The target was spermidine N(1)-acetyltransferase from Bacteroidota, an enzyme that transfers an acetyl group to polyamines. The site on it spanned helices, strands and loops, and mixed aromatic and aliphatic side chains with polar and charged ones.

Target sequence: MLRSKNILLRACEPDDLPLMYEWENNTSNWLLSDTVKPFSKYTLGEFIQQDQSDIFTTKQQRFVIQLFQPLKTIGFIDLYQYDPVHRRAGVGILIGDETERKKGYAAESIECLKNYARQTLNLHQLFCYIQASNKASIKLFQQSGFTSVGVLKDWLIYNQKPEDVMLYQHIL

Starting design, a minibinder of 64 residues: SVIFLYRLLVFFLQKAEAEGSPAAREEAAKTRRKIQIVQPFLVAGPDGDDDPDAAEELRRRLAQ

In silico complex, binder last:
């Protein structure tokens, strides 16, 4: 169900805090301003505790991606903006262990998540937004059965440079 | 990742709404505004290949 050939998707546990802190705080491309409050270990501990609540309450859920061999945690895969009325949720994924990237584990994790979403959450679809310039993410989600259903033109504007964002979906 | 930032903001909003005090209501309103600022940047990616310029712009908007 939440298992595949090489990986297991499991609930977050308190012992996952050090890797979560390292990988999410070490993403230098978008470090948080002090008005959002940098996520401390205390804040992450509360977040992990809340994430143990079911998705019907939180509208979001994080799974830990764990490799069977060698036995280790390699990343996280998330459901967010869960809508049980329209039966959809957004997907995000992070392979935090750089040595385990580009080995198919992200795609494998998405497949596990699809089965969970359909069978356990009764979702009708998953969706994600991808910058049009992010070819690696486009390839990953296309190979995972997601299709582009539209282009949000000039969706992001920074440095006076507009960027298109593609909306992808997968009907379960 | 920006999706994780979004999820933390949702966590903060839910915490403030559960408290319900006047100070918590003001914090919830601020958090909702930050969620709106982050929303366009919710893009997927497995390896943290966010655009550094987009990340800097997001940081600037969140700082006011």
């Amino acid at each position: 169900m939440l298992r595949s050939k090489n990986i297991l998707l499991r609930a977050c546990e308190p012992d996952d805090l050090p890797l979560m802190y390292e990988w999410e705080n070490n993403t230098s491309n978008w470090l948080l301003s002090d008005t959002v409050k940098p996520f401390s270990k205390y804040t992450l501990g509360e977040f992990i505790q809340q994430d143990q609540s079911d998705i019907f309450t939180t509208k979001q859920q994080r799974f830990v991606i764990q490799l069977f061999q060698p036995l280790k945690t390699i990343g996280f895969i998330d459901l967010y903006q869960y809508d049980p009325v329209h039966r959809r949720a957004g997907v995000g994924i992070l392979i935090g262990d750089e040595t385990e990237r580009k080995k198919g584990y992200a795609a494998e994790s998405i497949e596990c998540l699809k089965n969970y979403a359909r069978q356990t959450l009764n979702l009708h679809q998953l969706f994600c937004y991808i910058q049009a310039s992010n070819k690696a993410s486009i390839k990953l989600f296309q190979q995972s059965g997601f299709t582009s259903v539209g282009v949000l033109k000039d969706w992001l504007i920074y440095n006076q440079k507009p960027e298109d964002v593609m909306l992808y979906q997968h009907i379960l | 990742s920006v999706i994780f930032l979004y999820r933390l903001l949702v966590f903060f909003l839910q915490k403030a709404e559960a408290e319900g005090s006047p100070a918590a209501r003001e914090e919830a309103a601020k958090t909702r505004r930050k969620i709106q600022i982050v929303q366009p940047f919710l893009v997927a990616g497995p390896d943290g290949d966010d655009d550094p310029d987009a990340a800097e712009e997001l940081r600037r908007r969140l700082a006011q």

All structures and changes in binding were computed, not measured in the lab.

The binder met the target through three helices and the loop between the second and third. Each step made one substitution in the template, meaning the best design up to that point.

Step 1 made P40L in helix 2, where the proline only grazed target W155 and L156. The predicted call was worse binding. The leucine variant could not be placed on the target with confidence, so it offered no contacts to interpret. Proline may have mattered more for shaping the backbone than for what it touched.

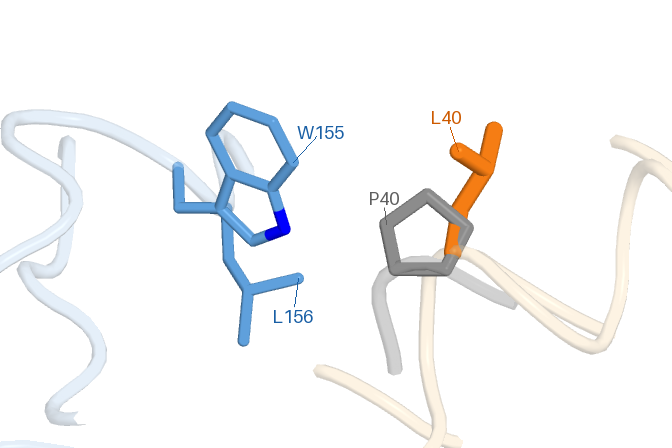
P40L beside target W155 and L156, with the old side chain in gray, the new one in orange and target residues in blue. The close-ups each come from a single predicted structure, whose polar contacts are dashed; a bond that most other predictions lack is treated as absent in the text.

Step 2 made P46A in the loop. This proline rested on target L140 and shared a backbone hydrogen bond with target I95. The variant's affinity was estimated to be higher than the template's, and P46A was carried forward. Alanine lay against target A136, S137 and L140, and its backbone now bonded to S137. Elsewhere, binder S1 and P40 gained backbone hydrogen bonds to target T27 and W155, respectively. Removing the ring probably let the loop settle more comfortably.

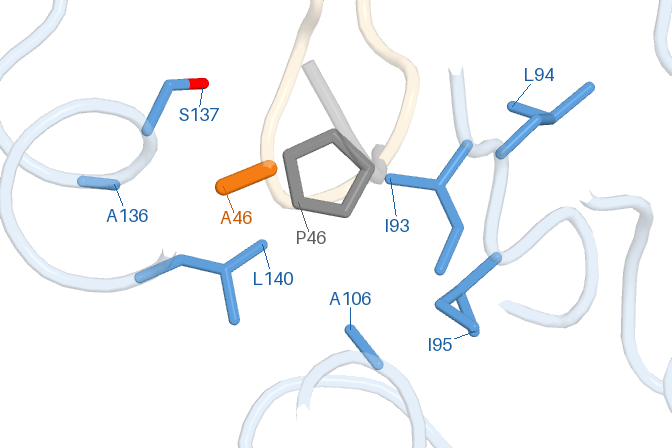
P46A among target I95, A136, S137 and L140.

Step 3 made F11L in helix 1, whose phenyl ring lay against target E46, F47 and Q50. Applied to this binder, the substitution was predicted to be detrimental. No reliable pose emerged. Leucine is hydrophobic but has no flat face, which suggested that greasiness alone was not enough here.

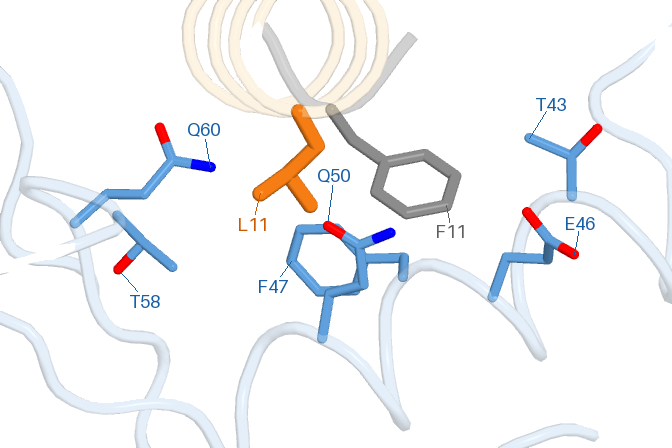
F11L facing target E46, F47 and Q50.

Step 4 made R7K in helix 1. The arginine touched target F47, Q60 and Q61, formed salt bridges with target D51 and D78, and sat close to the like charge of target R62. The computed verdict was better binding, and R7K joined the template. Lysine gave up the bridge to target D51 but kept the one to D78, adding contact with target Y80 and a hydrogen bond to the backbone of Q61. Target R62 remained nearby, so the likely gain was a better fit of the smaller charged group in a crowded spot.

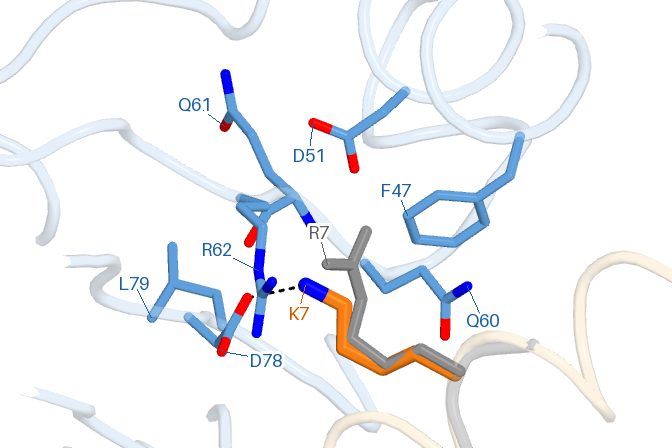
R7K among target F47, D51, Q60, Q61, R62 and D78.

Step 5 made F11P, replacing the ring that covered target E46, F47 and Q50. Affinity was estimated to be far lower than the template's, and the bound arrangement was uncertain. Besides removing the aromatic surface, proline probably distorted helix 1, since it cannot donate a backbone hydrogen bond.

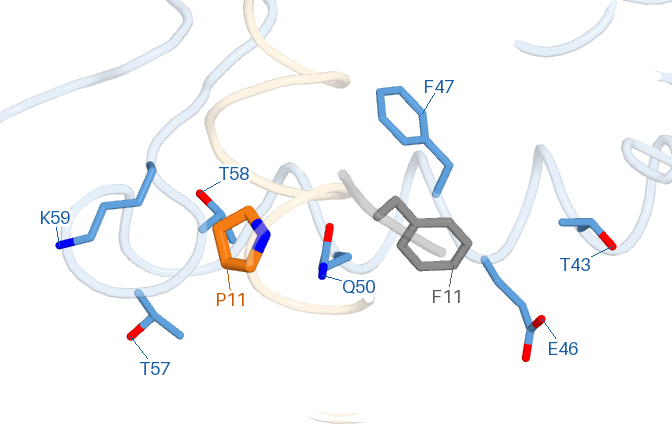
The F11P variant overlaid on the template's pose, near target E46, F47 and Q50.

Step 6 made L58F in helix 3, where leucine leaned on target W30. The substitution was predicted to be strongly detrimental to binding. Phenylalanine found no stable contact with the target, and two hydrogen bonds to the target backbone disappeared: one from binder R61 to I157, and one from binder A46 to I95, which was present again in this template. The larger ring may have fitted poorly and disturbed the binder's seating.

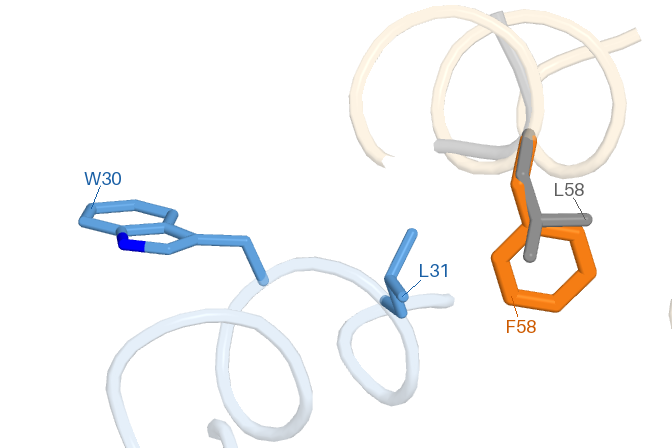
L58F beside target W30 and L31.

Step 7 made L5S in helix 1, at a leucine nestled among target W30, V36 and F39. The predicted call was far worse binding. The variant had no trustworthy pose, but a small polar serine would plausibly leave this hydrophobic patch uncovered.

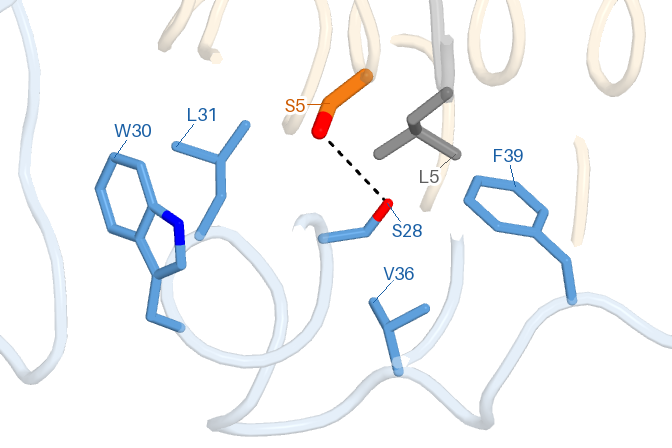
L5S among target W30, L31, V36 and F39.

Step 8 made L58Y, again at the leucine touching target W30. The variant's estimated affinity fell far below the template's. Its position on the target was unresolved. As with phenylalanine, a rigid aromatic ring was probably a poor match for the space leucine occupied.

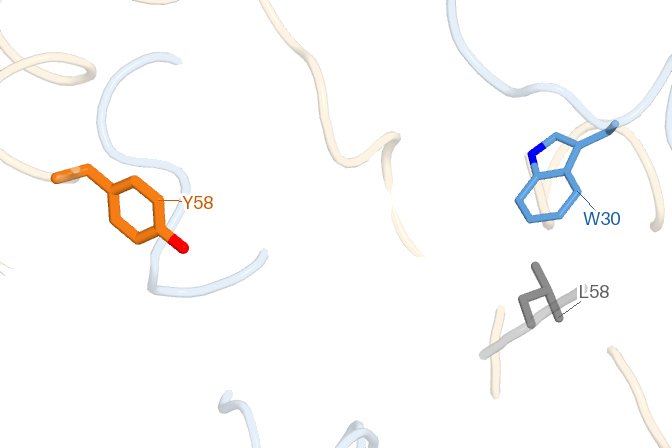
The L58Y variant overlaid on the template's pose, beside target W30.

Step 9 made L58G, removing the side chain that met target W30. This was predicted to be highly detrimental. Glycine held no lasting contact and the binder shifted. A few new contacts appeared along helix 1, but binder L5 left target W30, binder F12 left target F39, and the loop's bond to target I95 broke. Taken with the two aromatic variants, this suggested that position 58 needed a medium aliphatic side chain, although glycine may also have loosened the helix.

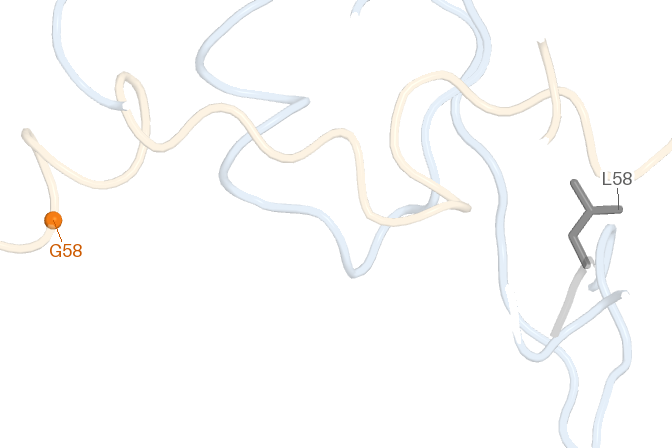
L58G, with the earlier binder overlaid on the variant's pose.

Step 10 made E57D in helix 3, shortening an acid that lay against target Y158. The computed verdict was no real difference, so the template stayed. Aspartate still reached Y158, which suggested that this contact did not depend on the extra methylene.

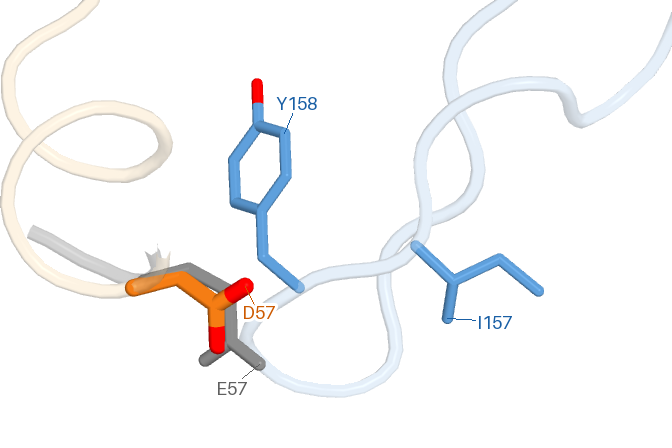
E57D beside target I157 and Y158.

Step 11 made Y6F in helix 1. The tyrosine rested on target Y80 and Q81 and was hydrogen bonded to Q81. Affinity was estimated to be lower than the template's. Phenylalanine preserved both packing contacts but not the hydrogen bond, making the missing hydroxyl the likely cause.

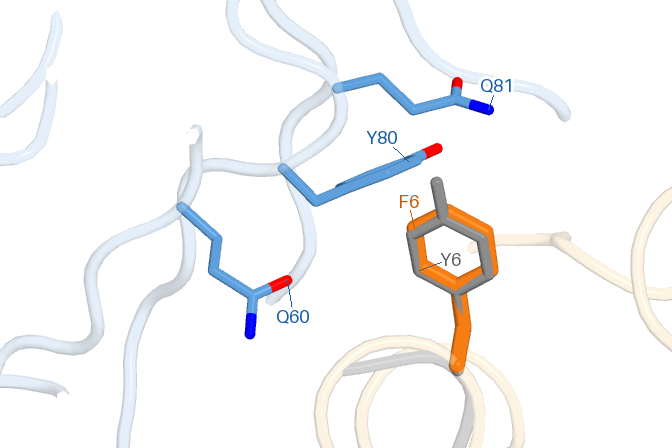
Y6F facing target Q60, Y80 and Q81.

Step 12 made A54K in helix 3, where alanine touched target Y158. Applied to this binder, it was predicted to be beneficial, and it was kept. Lysine stayed against Y158 and added a hydrogen bond to target Q131, while binder L5 gained contact with target L31. A long chain with a polar tip can pack and bond at once. That apparently outweighed some losses, including the backbone bonds from binder P40 to target W155 and from binder A46 to target S137.

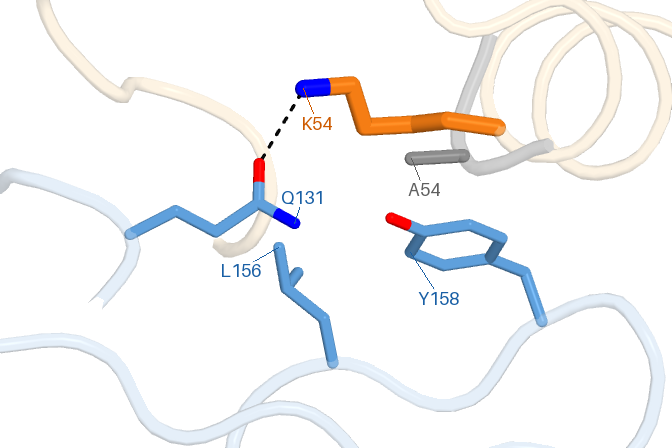
A54K among target Q131, L156 and Y158.

Step 13 made L42M in the loop, at a leucine that merely brushed target Y80, Q81 and Y129. The predicted call was better binding, and L42M entered the template. Methionine settled against Y80, perhaps because its flexible, unbranched chain reached the ring more easily. Other changes may have contributed: binder L5 gained target L32, and binder L58 moved from target W30 to L31. Binder Q39, meanwhile, lost its hydrogen bond to target Q81.

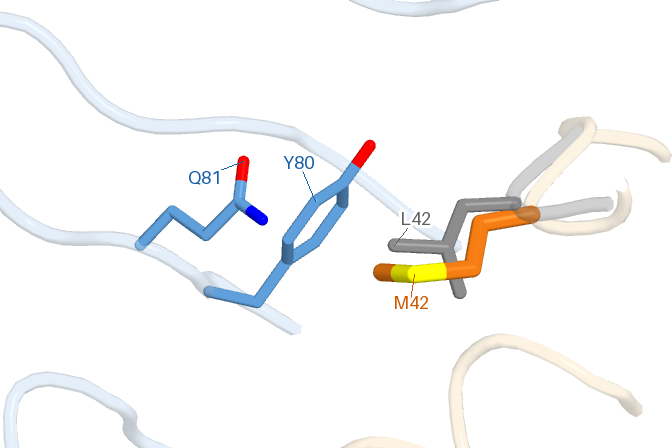
L42M beside target Y80 and Q81.

Step 14 made A55W in helix 3, at an alanine in contact with target W30. Estimated affinity was close to the template's, and the substitution was not kept. Tryptophan lay on target T27 and N29 instead, while binder L5 and L58 lost their contacts with target L32 and L31. The added bulk seemed to exchange one set of contacts for another.

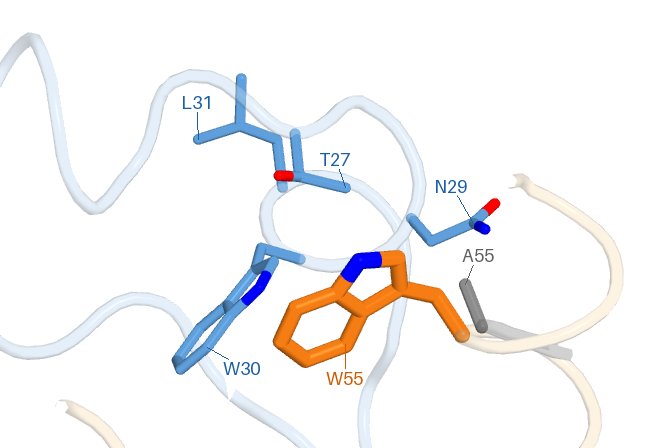
A55W near target T27, N29, W30 and L31.

Step 15 made F4Y in helix 1, whose ring was surrounded by target M20, E24, L44, F47 and R62. The substitution was predicted to harm binding. Tyrosine kept most of these neighbors but lost L44, and binder L5 and L8 parted from target L32 and F39, respectively. The pocket probably accommodated the hydroxyl poorly, nudging the helix.

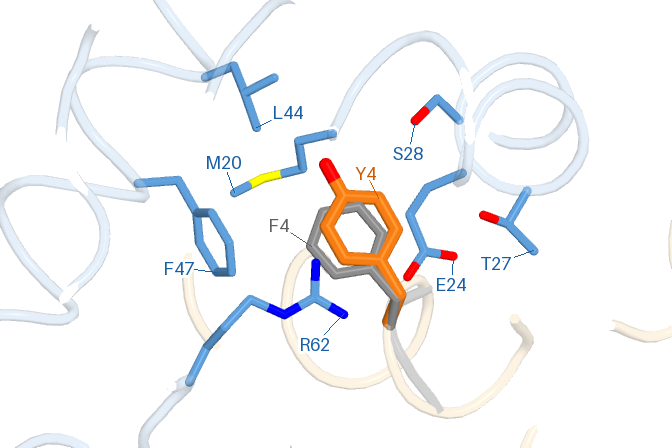
F4Y among target M20, E24, L44, F47 and R62.

Step 16 made Q39R in helix 2, where glutamine now only skimmed target Q81. The computed verdict was about the same binding, leaving the template unchanged. Arginine's contact with Q81 was just as faint, so the new charge apparently found nothing to engage.

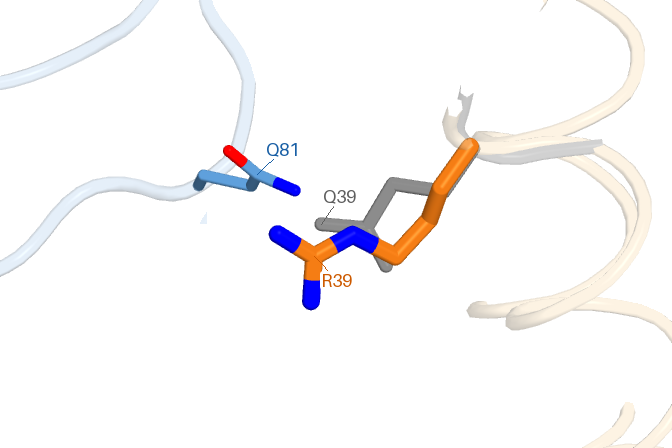
Q39R beside target Q81.

Step 17 made Q14R in helix 1. The glutamine lay on target T58 and formed hydrogen bonds to its backbone and to target Q50. Affinity was estimated to be near the template's, and glutamine stayed. Arginine still touched T58 but traded both hydrogen bonds for a salt bridge with target D51, seemingly an even exchange.

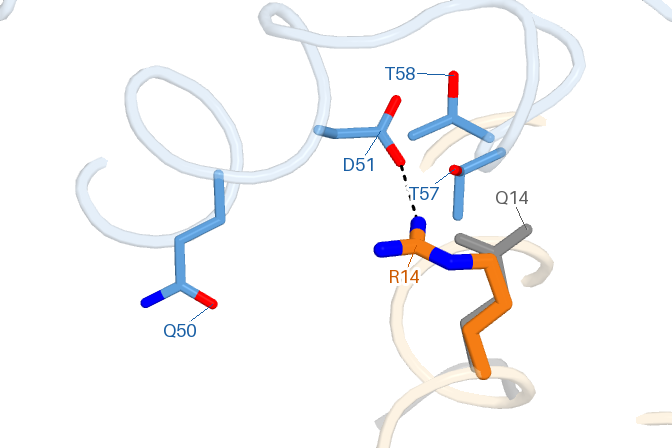
Q14R among target Q50, D51, T57 and T58.

Step 18 made F11Y, adding a hydroxyl to the ring on target E46, F47 and Q50. It was predicted to be neutral for binding and was not adopted. Tyrosine retained all three contacts. Set beside leucine and proline, this pointed to the aromatic ring as the feature that mattered at position 11.

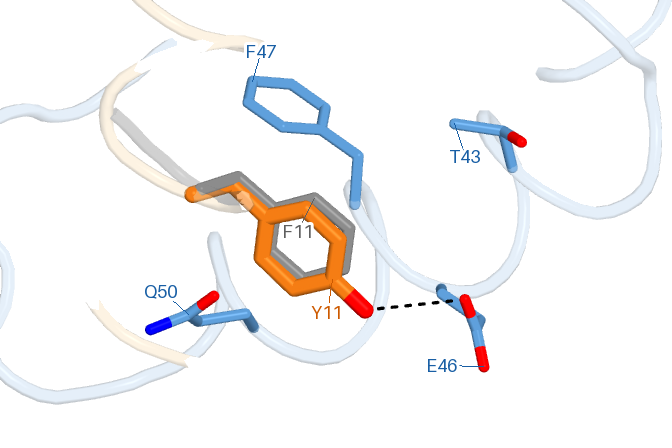
F11Y facing target T43, E46, F47 and Q50.

The best design overall was R7K+L42M+P46A+A54K, which was predicted to bind far better than the starting design and had a confidently modelled interface.

Final sequence: SVIFLYKLLVFFLQKAEAEGSPAAREEAAKTRRKIQIVQPFMVAGADGDDDPDKAEELRRRLAQ

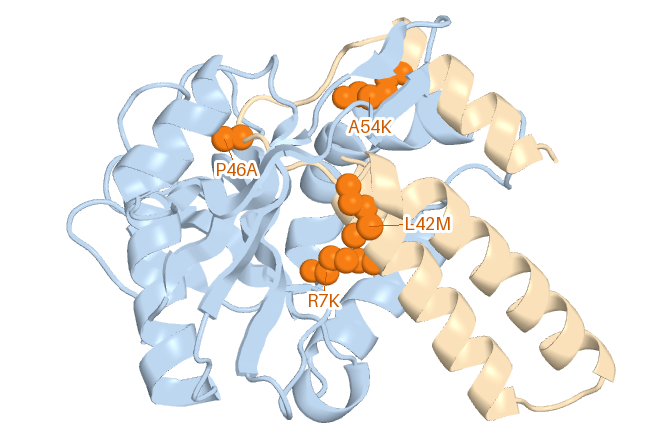
The whole final complex, with the target in pale blue, the binder in pale orange and the side chains that differ from the start as orange spheres.

The predictions favored a binder whose first helix carried much of the interface on a closely fitted hydrophobic face. That meant phenylalanine at position 4 in the pocket by target M20, L44 and F47, leucine at 5 by target L31 and L32, and an aromatic ring at 11 against target E46, F47 and Q50. The same helix did better with tyrosine than phenylalanine at 6, by target Y80 and Q81, and with lysine than arginine at 7, paired with target D78. A ring hydroxyl was thus expected to help at 6, hurt at 4 and matter little at 11.

In the loop, the predictions favored methionine at 42 against target Y80 and alanine at 46. The loop was also held by backbone hydrogen bonds from binder A44 and A46 to target Y129 and I95. In helix 3, they favored lysine at 54, reaching target Q131 across Y158, and leucine at 58 near target W30 and L31. Binder positions 14, 39, 55 and 57 each tolerated the one alternative tried, without gain. The changes predicted to cost most were an aromatic ring or glycine at 58, serine at 5 and proline at 11, and leucine in place of binder F11 or P40 was also disfavored.